Fitting a nanobody to the helical face of RelE

A surface that mixes exposed hydrophobic side chains with a cluster of carboxylates asks two things of a binder. It has to cover the greasy part closely, and it has to give the acids either polar partners or continued access to water. The addiction module toxin RelE, from Yersiniaceae, posed this problem along a mostly helical face. None of the nanobodies described here was made or assayed; their structures and binding effects are all predictions.

The target sequence: MYDVTVLPAAQKELRKLPMPLYVSLVDAIEELEFHGPALQDPQVRYVGNGMREVRVTTQDGLGRAFYFFMQGRRIYVVHILHKKTAKTPRQDLELAIERMKNIKRNEYERC

The starting nanobody: QVQLQESGGGLVQPGGSLRLSCAASGTTVERSVLGWYRQAPGKERELVASISPKFENGYAESVEGRFTISRDNVKNTLYLQMNSLKPEDTAMYYCRDFRRKSWGQGTQVTVSS

Here is the predicted structure of the unmutated complex.
């Protein structure tokens, strides 16, 4: 099994979702614990820089969770997106990548 | 094979309380994303409460502060504590395992004077 960490900023974003979308994303994130890299298309999309995205759809729209793998069977969920408009996902991907880089920098300094 | 069996429904006066139970087999409530739904006559089934292994419980706005979802991992049972019941809470209540997409048979809750 993998150790999944949802960043505090991502937890805050998750709590803002409509309840059905929240529950569906929580279920998908917990599936990462058991499947890790085996969780693939069509649920999962590679979005560059080692970042992956898991998607869920409900009557309340599309929910996305951005995550990446670290050594030692660790997964970090760094950003949650609820698509309510036709906004570009590039800003959200850049935020996710920025959070990932901060985590990797801190892990390197810790060791 | 997942089996879910609800109980604890009944007739209660406004302001009263009930505790619903959902006995599970074929799945482990400790490791499952579970929820309570309700369906009033002529309405769609709505999610009212959710619980997961690692995340905060969820509540519909209409029940927040009055309903509490919980579980007993030893008995492998999901609960819904319903306080300050109102006539609009009258519905058939169902538990669900989200991963397995399983439903129970339902238990009727009726709130009337």

Residues are numbered sequentially along each chain, without an antibody numbering scheme. In the starting model, the binder's CDR2 loop laid F55 against target V6, L14, V26, I29 and E30, while its neighbours K54 and E56 formed salt bridges with target E33 and R15. Binder L47, S50 and F98 gathered around target V23, and binder V33 and R99 met target D27. Each step altered the best design so far, called the baseline, and its substitutions were kept only if the prediction improved.

Step 1 combined K54Y in CDR2 with R99H in CDR3, and predicted affinity fell sharply. The lysine and arginine had formed salt bridges with target E33 and D27. The variant could not be placed reliably on RelE, perhaps because two positive charges had been withdrawn from an acidic surface.

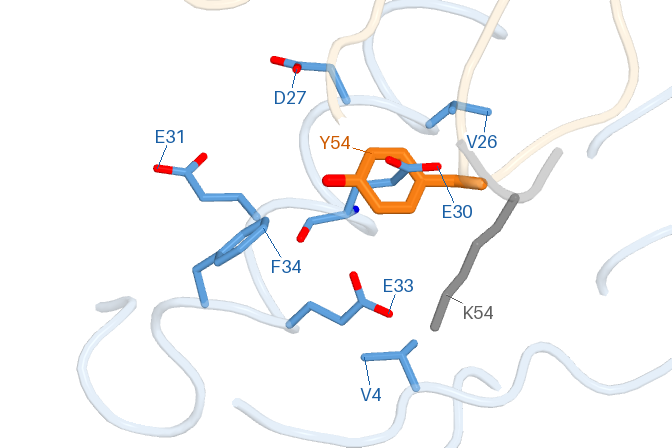
K54Y overlaid on the earlier pose near target E30 and E33, with the old side chain gray, the new one orange and target residues blue. Here and below, any dashes link polar atoms that lie close in one sampled model; the description keeps to bonds found in a majority of the models.

Step 2, F55N with G58F in CDR2, was predicted to be severely damaging. No dependable bound structure emerged. A small polar asparagine would probably cover target V6, L14 and V26 poorly, and a ring might crowd the spot where glycine had only grazed target M19.

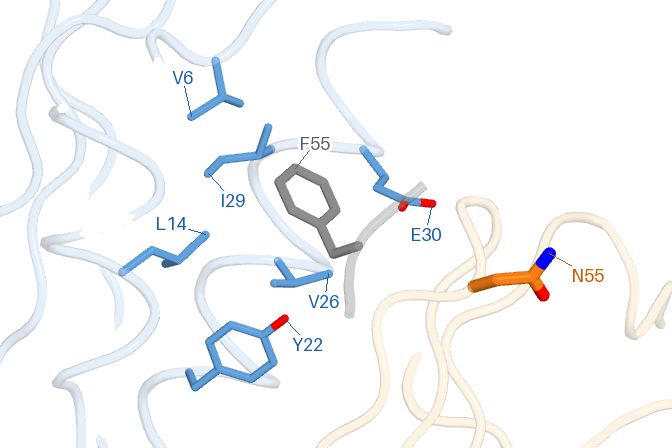
F55N overlaid on the earlier pose, among target V6, L14, V26 and I29.

Step 3 paired V33A in CDR1 with F55Y and was predicted to weaken binding greatly. The binder's position became uncertain. Alanine offers less surface than the valine that had rested on target D27, while tyrosine may have pushed a hydroxyl into a largely nonpolar patch.

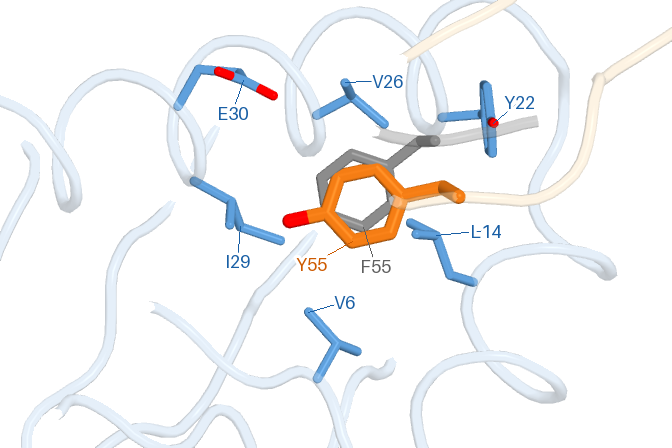
F55Y with target V6, L14, V26 and I29.

In step 4, F98L and R99K changed CDR3, and predicted affinity fell steeply. The phenylalanine had leaned on target V23, and the arginine had held both the backbone and carboxylate of target D27. Without a trustworthy model of the new complex, the two effects could not be separated.

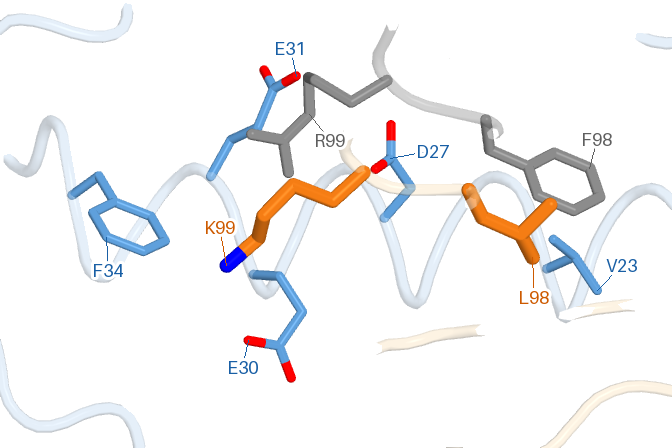
F98L and R99K near target V23, D27 and E31.

Step 5 introduced V33L and Y59F, a pair predicted to be neutral. Leucine reached target V23 and V26 as well as D27, but binder S50 lost touch with target V23, and binder F55 with target E30. Binder position 59 still only brushed target M19. Gains and losses apparently cancelled, and the starting design remained the baseline.

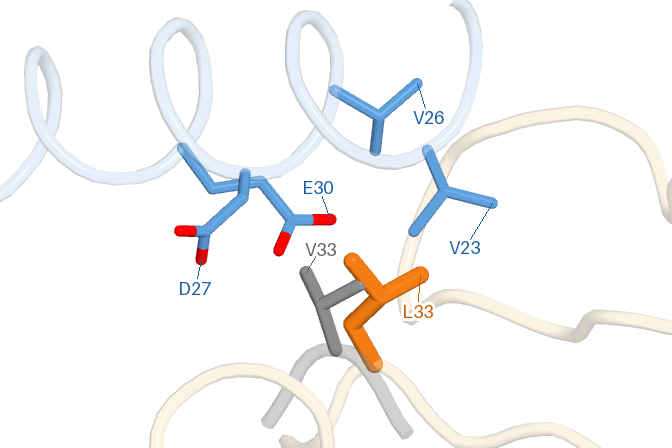
V33L beside target V23, V26 and D27.

Step 6 brought F55W, E56P and G58A into CDR2, and predicted affinity rose. Tryptophan stayed on target V6, L14 and V26, gaining Q11 while leaving I29 and E30. Proline gave up the salt bridge to target R15 but preserved the backbone hydrogen bond to target Y22, and alanine's methyl group settled against target M19 and Y22. Closer nonpolar packing and a stiffer loop are both plausible explanations, though no single substitution could be credited. All three entered the baseline.

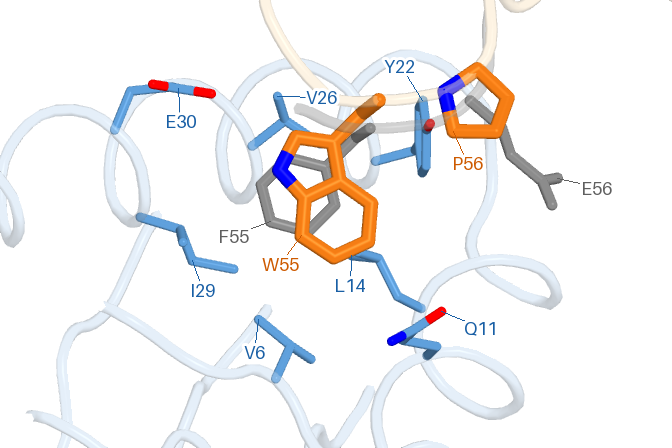
F55W and E56P with target V6, Q11, L14, Y22 and V26.

Step 7, P53R with F98Y, was predicted to strengthen binding. Where proline had simply rested on target E30, arginine made a backbone hydrogen bond to it and a salt bridge with target E33, bringing more positive charge to the acidic cluster. Tyrosine covered target D27 as well as V23, and binder W55 gained contact with target E30. Both substitutions were carried forward.

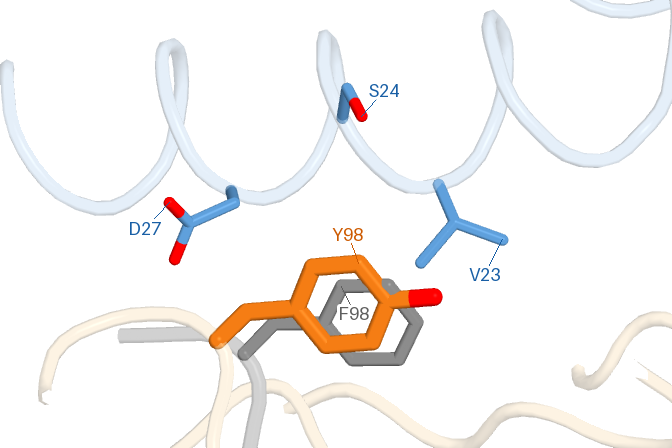
F98Y beside target V23, S24 and D27.

With Y98L and R99L in step 8, predicted affinity fell. Binder L98 retained target V23 but no longer reached D27. In this baseline R99 merely lay against target E31, as did its replacement, so the cost may have come from the missing ring or the missing charge.

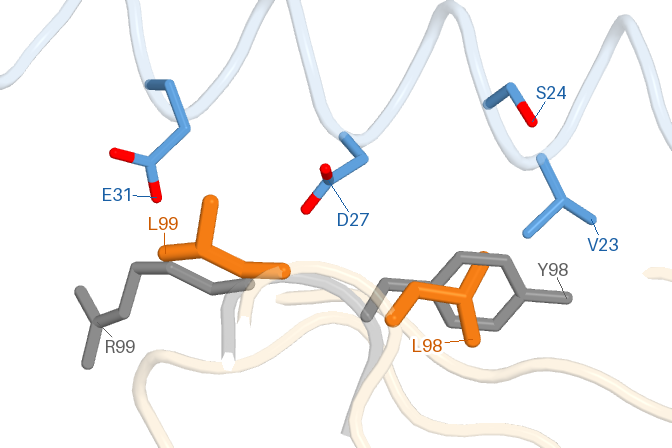
Y98L and R99L with target V23, D27 and E31.

Step 9 replaced two CDR2 serines through S50F and S52N, and was predicted to be strongly deleterious. Phenylalanine touched target Y22 as well as V23, and binder Y98 gained a hydrogen bond to target S24. However, asparagine traded S52's hydrogen bond to target E30 for contact with V26, and binder K54 lost its backbone bond to E30. Those bonds seemingly mattered more than the added contacts.

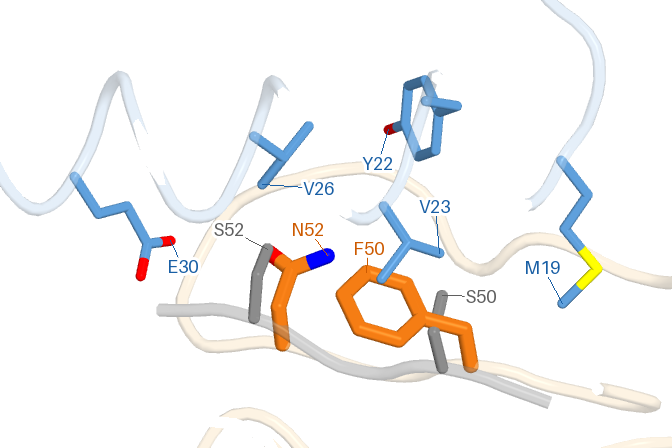
S50F and S52N near target Y22, V23, V26 and E30.

Step 10 combined S52T, A58E and R99N, and predicted affinity fell a long way. Although asparagine hydrogen-bonded to target D27 and E31, threonine lay on target V26 without bonding to E30, and binder P56 lost its bond to target Y22. Glutamate kept alanine's contacts with target M19 and Y22, probably a poor setting for a charge.

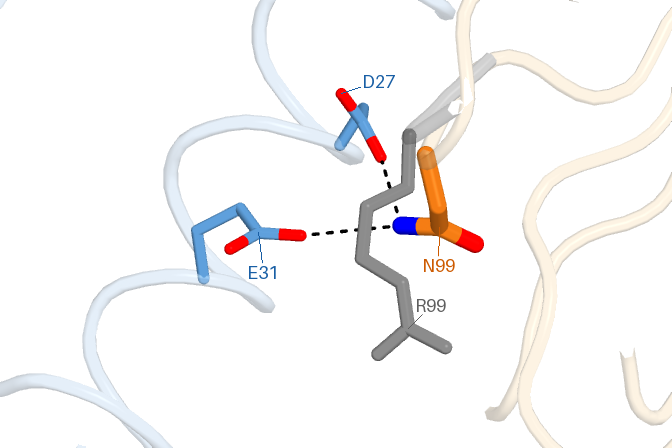
R99N beside target D27 and E31.

Y59Q and R99K, in step 11, were predicted to be tolerated, with no real gain. Glutamine skimmed target M19 as tyrosine had, and lysine took over arginine's place against target E31. The baseline stayed as it was.

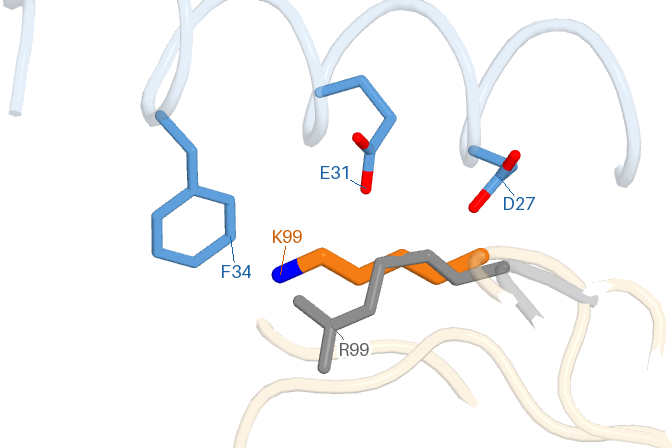
R99K with target D27, E31 and F34.

Step 12 made K54W, P56M and Y59F, which were predicted to weaken binding drastically. No convincing bound arrangement was found. Since Y59F had been part of a neutral pair, the likelier causes were the loss of lysine's salt bridge to target E33 or of proline's rigidity beside target Y22.

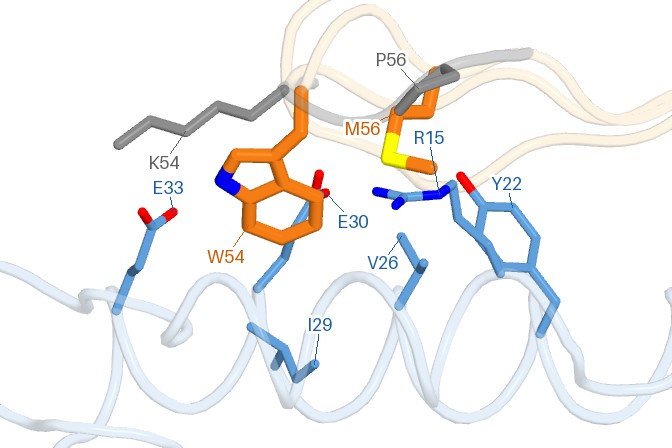
K54W and P56M overlaid on the earlier pose, near target Y22, E30 and E33.

Step 13, comprising Y59P, Y98F and R99Q, was predicted to be highly damaging. The old side chains had met target M19, V23, D27 and E31, but the new ones could not be located with confidence. Proline may have distorted the binder's backbone, although the contacts could not settle this.

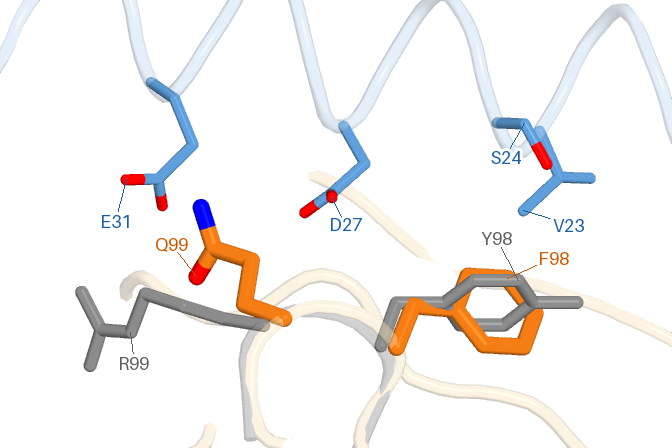
Y98F and R99Q overlaid on the earlier pose, near target V23, D27 and E31.

After S50E and R99Y in step 14, predicted affinity fell heavily, and the model gave no reliable placement. Serine had sat against target V23, where a larger, charged side chain would probably fit badly. What tyrosine did in place of the arginine on target E31 remained unknown.

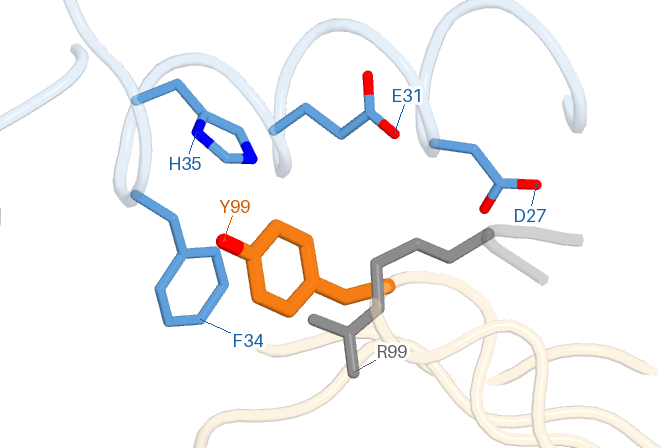
R99Y with target D27, E31, F34 and H35.

Step 15 swapped basic residues through K54R and R99K and was predicted to be neutral. Binder R54 kept lysine's links to target E30 and E33 and added a hydrogen bond to the backbone of target V4, while binder K99 formed a salt bridge with target E31. These extra bonds may only have repaid the cost of displacing water, and neither substitution was kept.

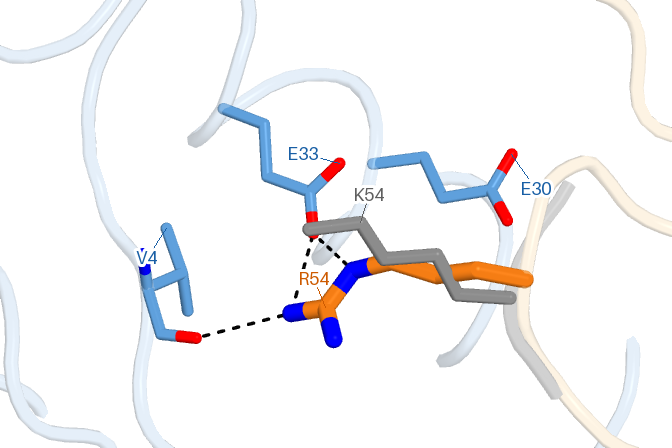
K54R beside target V4, E30 and E33.

Step 16 joined R31L in CDR1 to R99F, a combination predicted to be beneficial. Phenylalanine kept the contact with target E31 and extended it to target F34, giving that ring an aromatic partner. Leucine remained peripheral, just brushing target E30 and F34. The new ring contact was the more visible explanation, though it was not tested alone, and both substitutions joined the baseline.

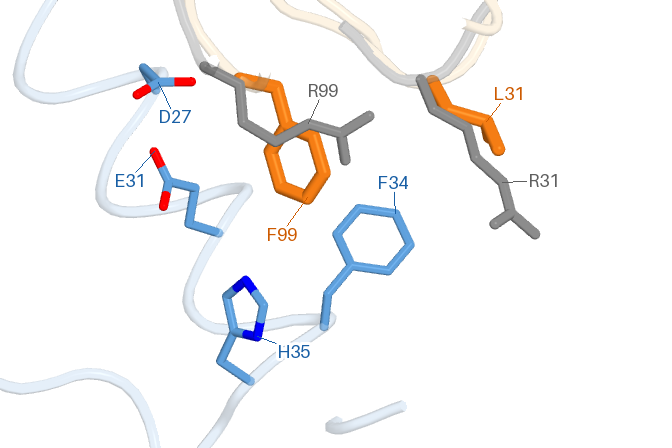
R99F and R31L near target D27, E31, F34 and H35.

In step 17, A58F and F99Y were predicted to be strongly deleterious. Tyrosine gained a hydrogen bond to target H35 but left target F34. Binder F58 touched target M19 and Y22 just as alanine had, so any crowding there was not evident from the contacts.

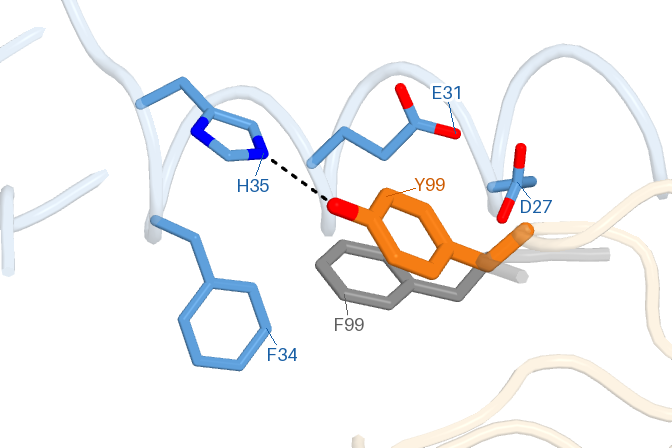
F99Y with target E31, F34 and H35.

Step 18 introduced L31G and Y98V, and predicted affinity fell. Glycine made no lasting contact with RelE, and valine kept target D27 but lost V23. Binder V33 also slipped off target V26, suggesting that the hydrophobic face was less well covered.

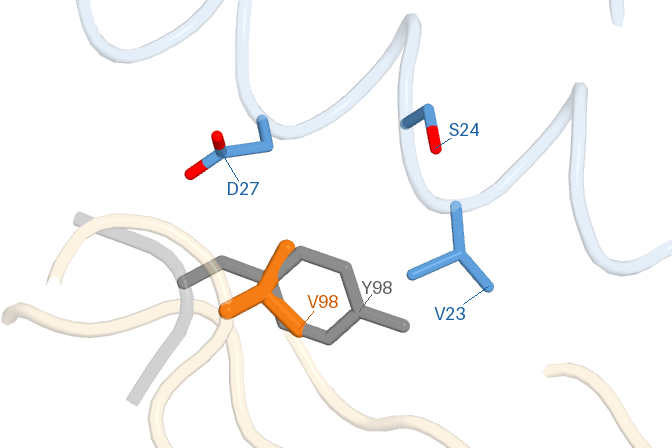
Y98V beside target V23, S24 and D27.

Step 19, Y98I with F99I, was predicted to weaken binding greatly. The isoleucines made only glancing contact with target V23, D27 and E31, and none with F34. Farther away, binder V33 left target V26, and binder K54 lost its backbone bond to target E30 and its packing on E33. The CDR3 rings may therefore have helped seat the other loops.

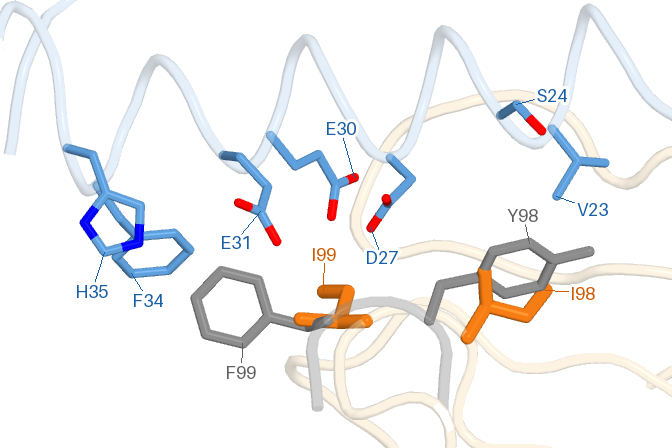
Y98I and F99I with target V23, D27, E31 and F34.

The best design overall was the one from step 16, with a predicted affinity far above that of the start. It carried R31L, P53R, F55W, E56P, G58A, F98Y and R99F, and its interface was modelled with confidence.

The final nanobody: QVQLQESGGGLVQPGGSLRLSCAASGTTVELSVLGWYRQAPGKERELVASISRKWPNAYAESVEGRFTISRDNVKNTLYLQMNSLKPEDTAMYYCRDYFRKSWGQGTQVTVSS

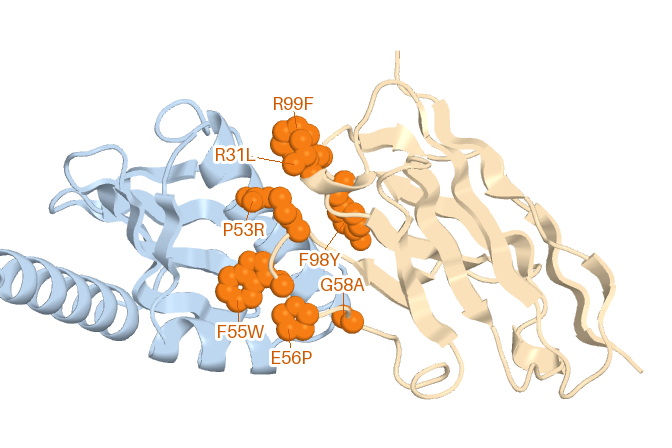
The final complex, with RelE pale blue, the nanobody pale orange and the side chains that differ from the start as orange spheres.

On this face of RelE, the predictions favored aromatic side chains at three binder positions: W55 on the patch around target V6, L14 and V26, Y98 across target V23 and D27, and F99 against target E31 and F34. They also favored basic residues at binder positions 53 and 54, facing target E33, and a serine at 52 to hydrogen-bond with target E30. Compact residues at binder positions 50, 56 and 58, together with framework L47, suited the area around target M19, Y22 and V23. Binder positions 31 and 59 made little direct contact.

Because substitutions always came in groups, the things to avoid are inferred from patterns. Predicted affinity fell in every variant with an aliphatic residue at binder position 98, an aromatic one at 54, asparagine or tyrosine at 55, a replacement for S52, or phenylalanine or glutamate at 50 or 58. Extra hydrogen bonds were no guarantee of improvement. The predictions favored a binder that kept its bonds to target E30 and E33 while covering the nonpolar surface around them with rings.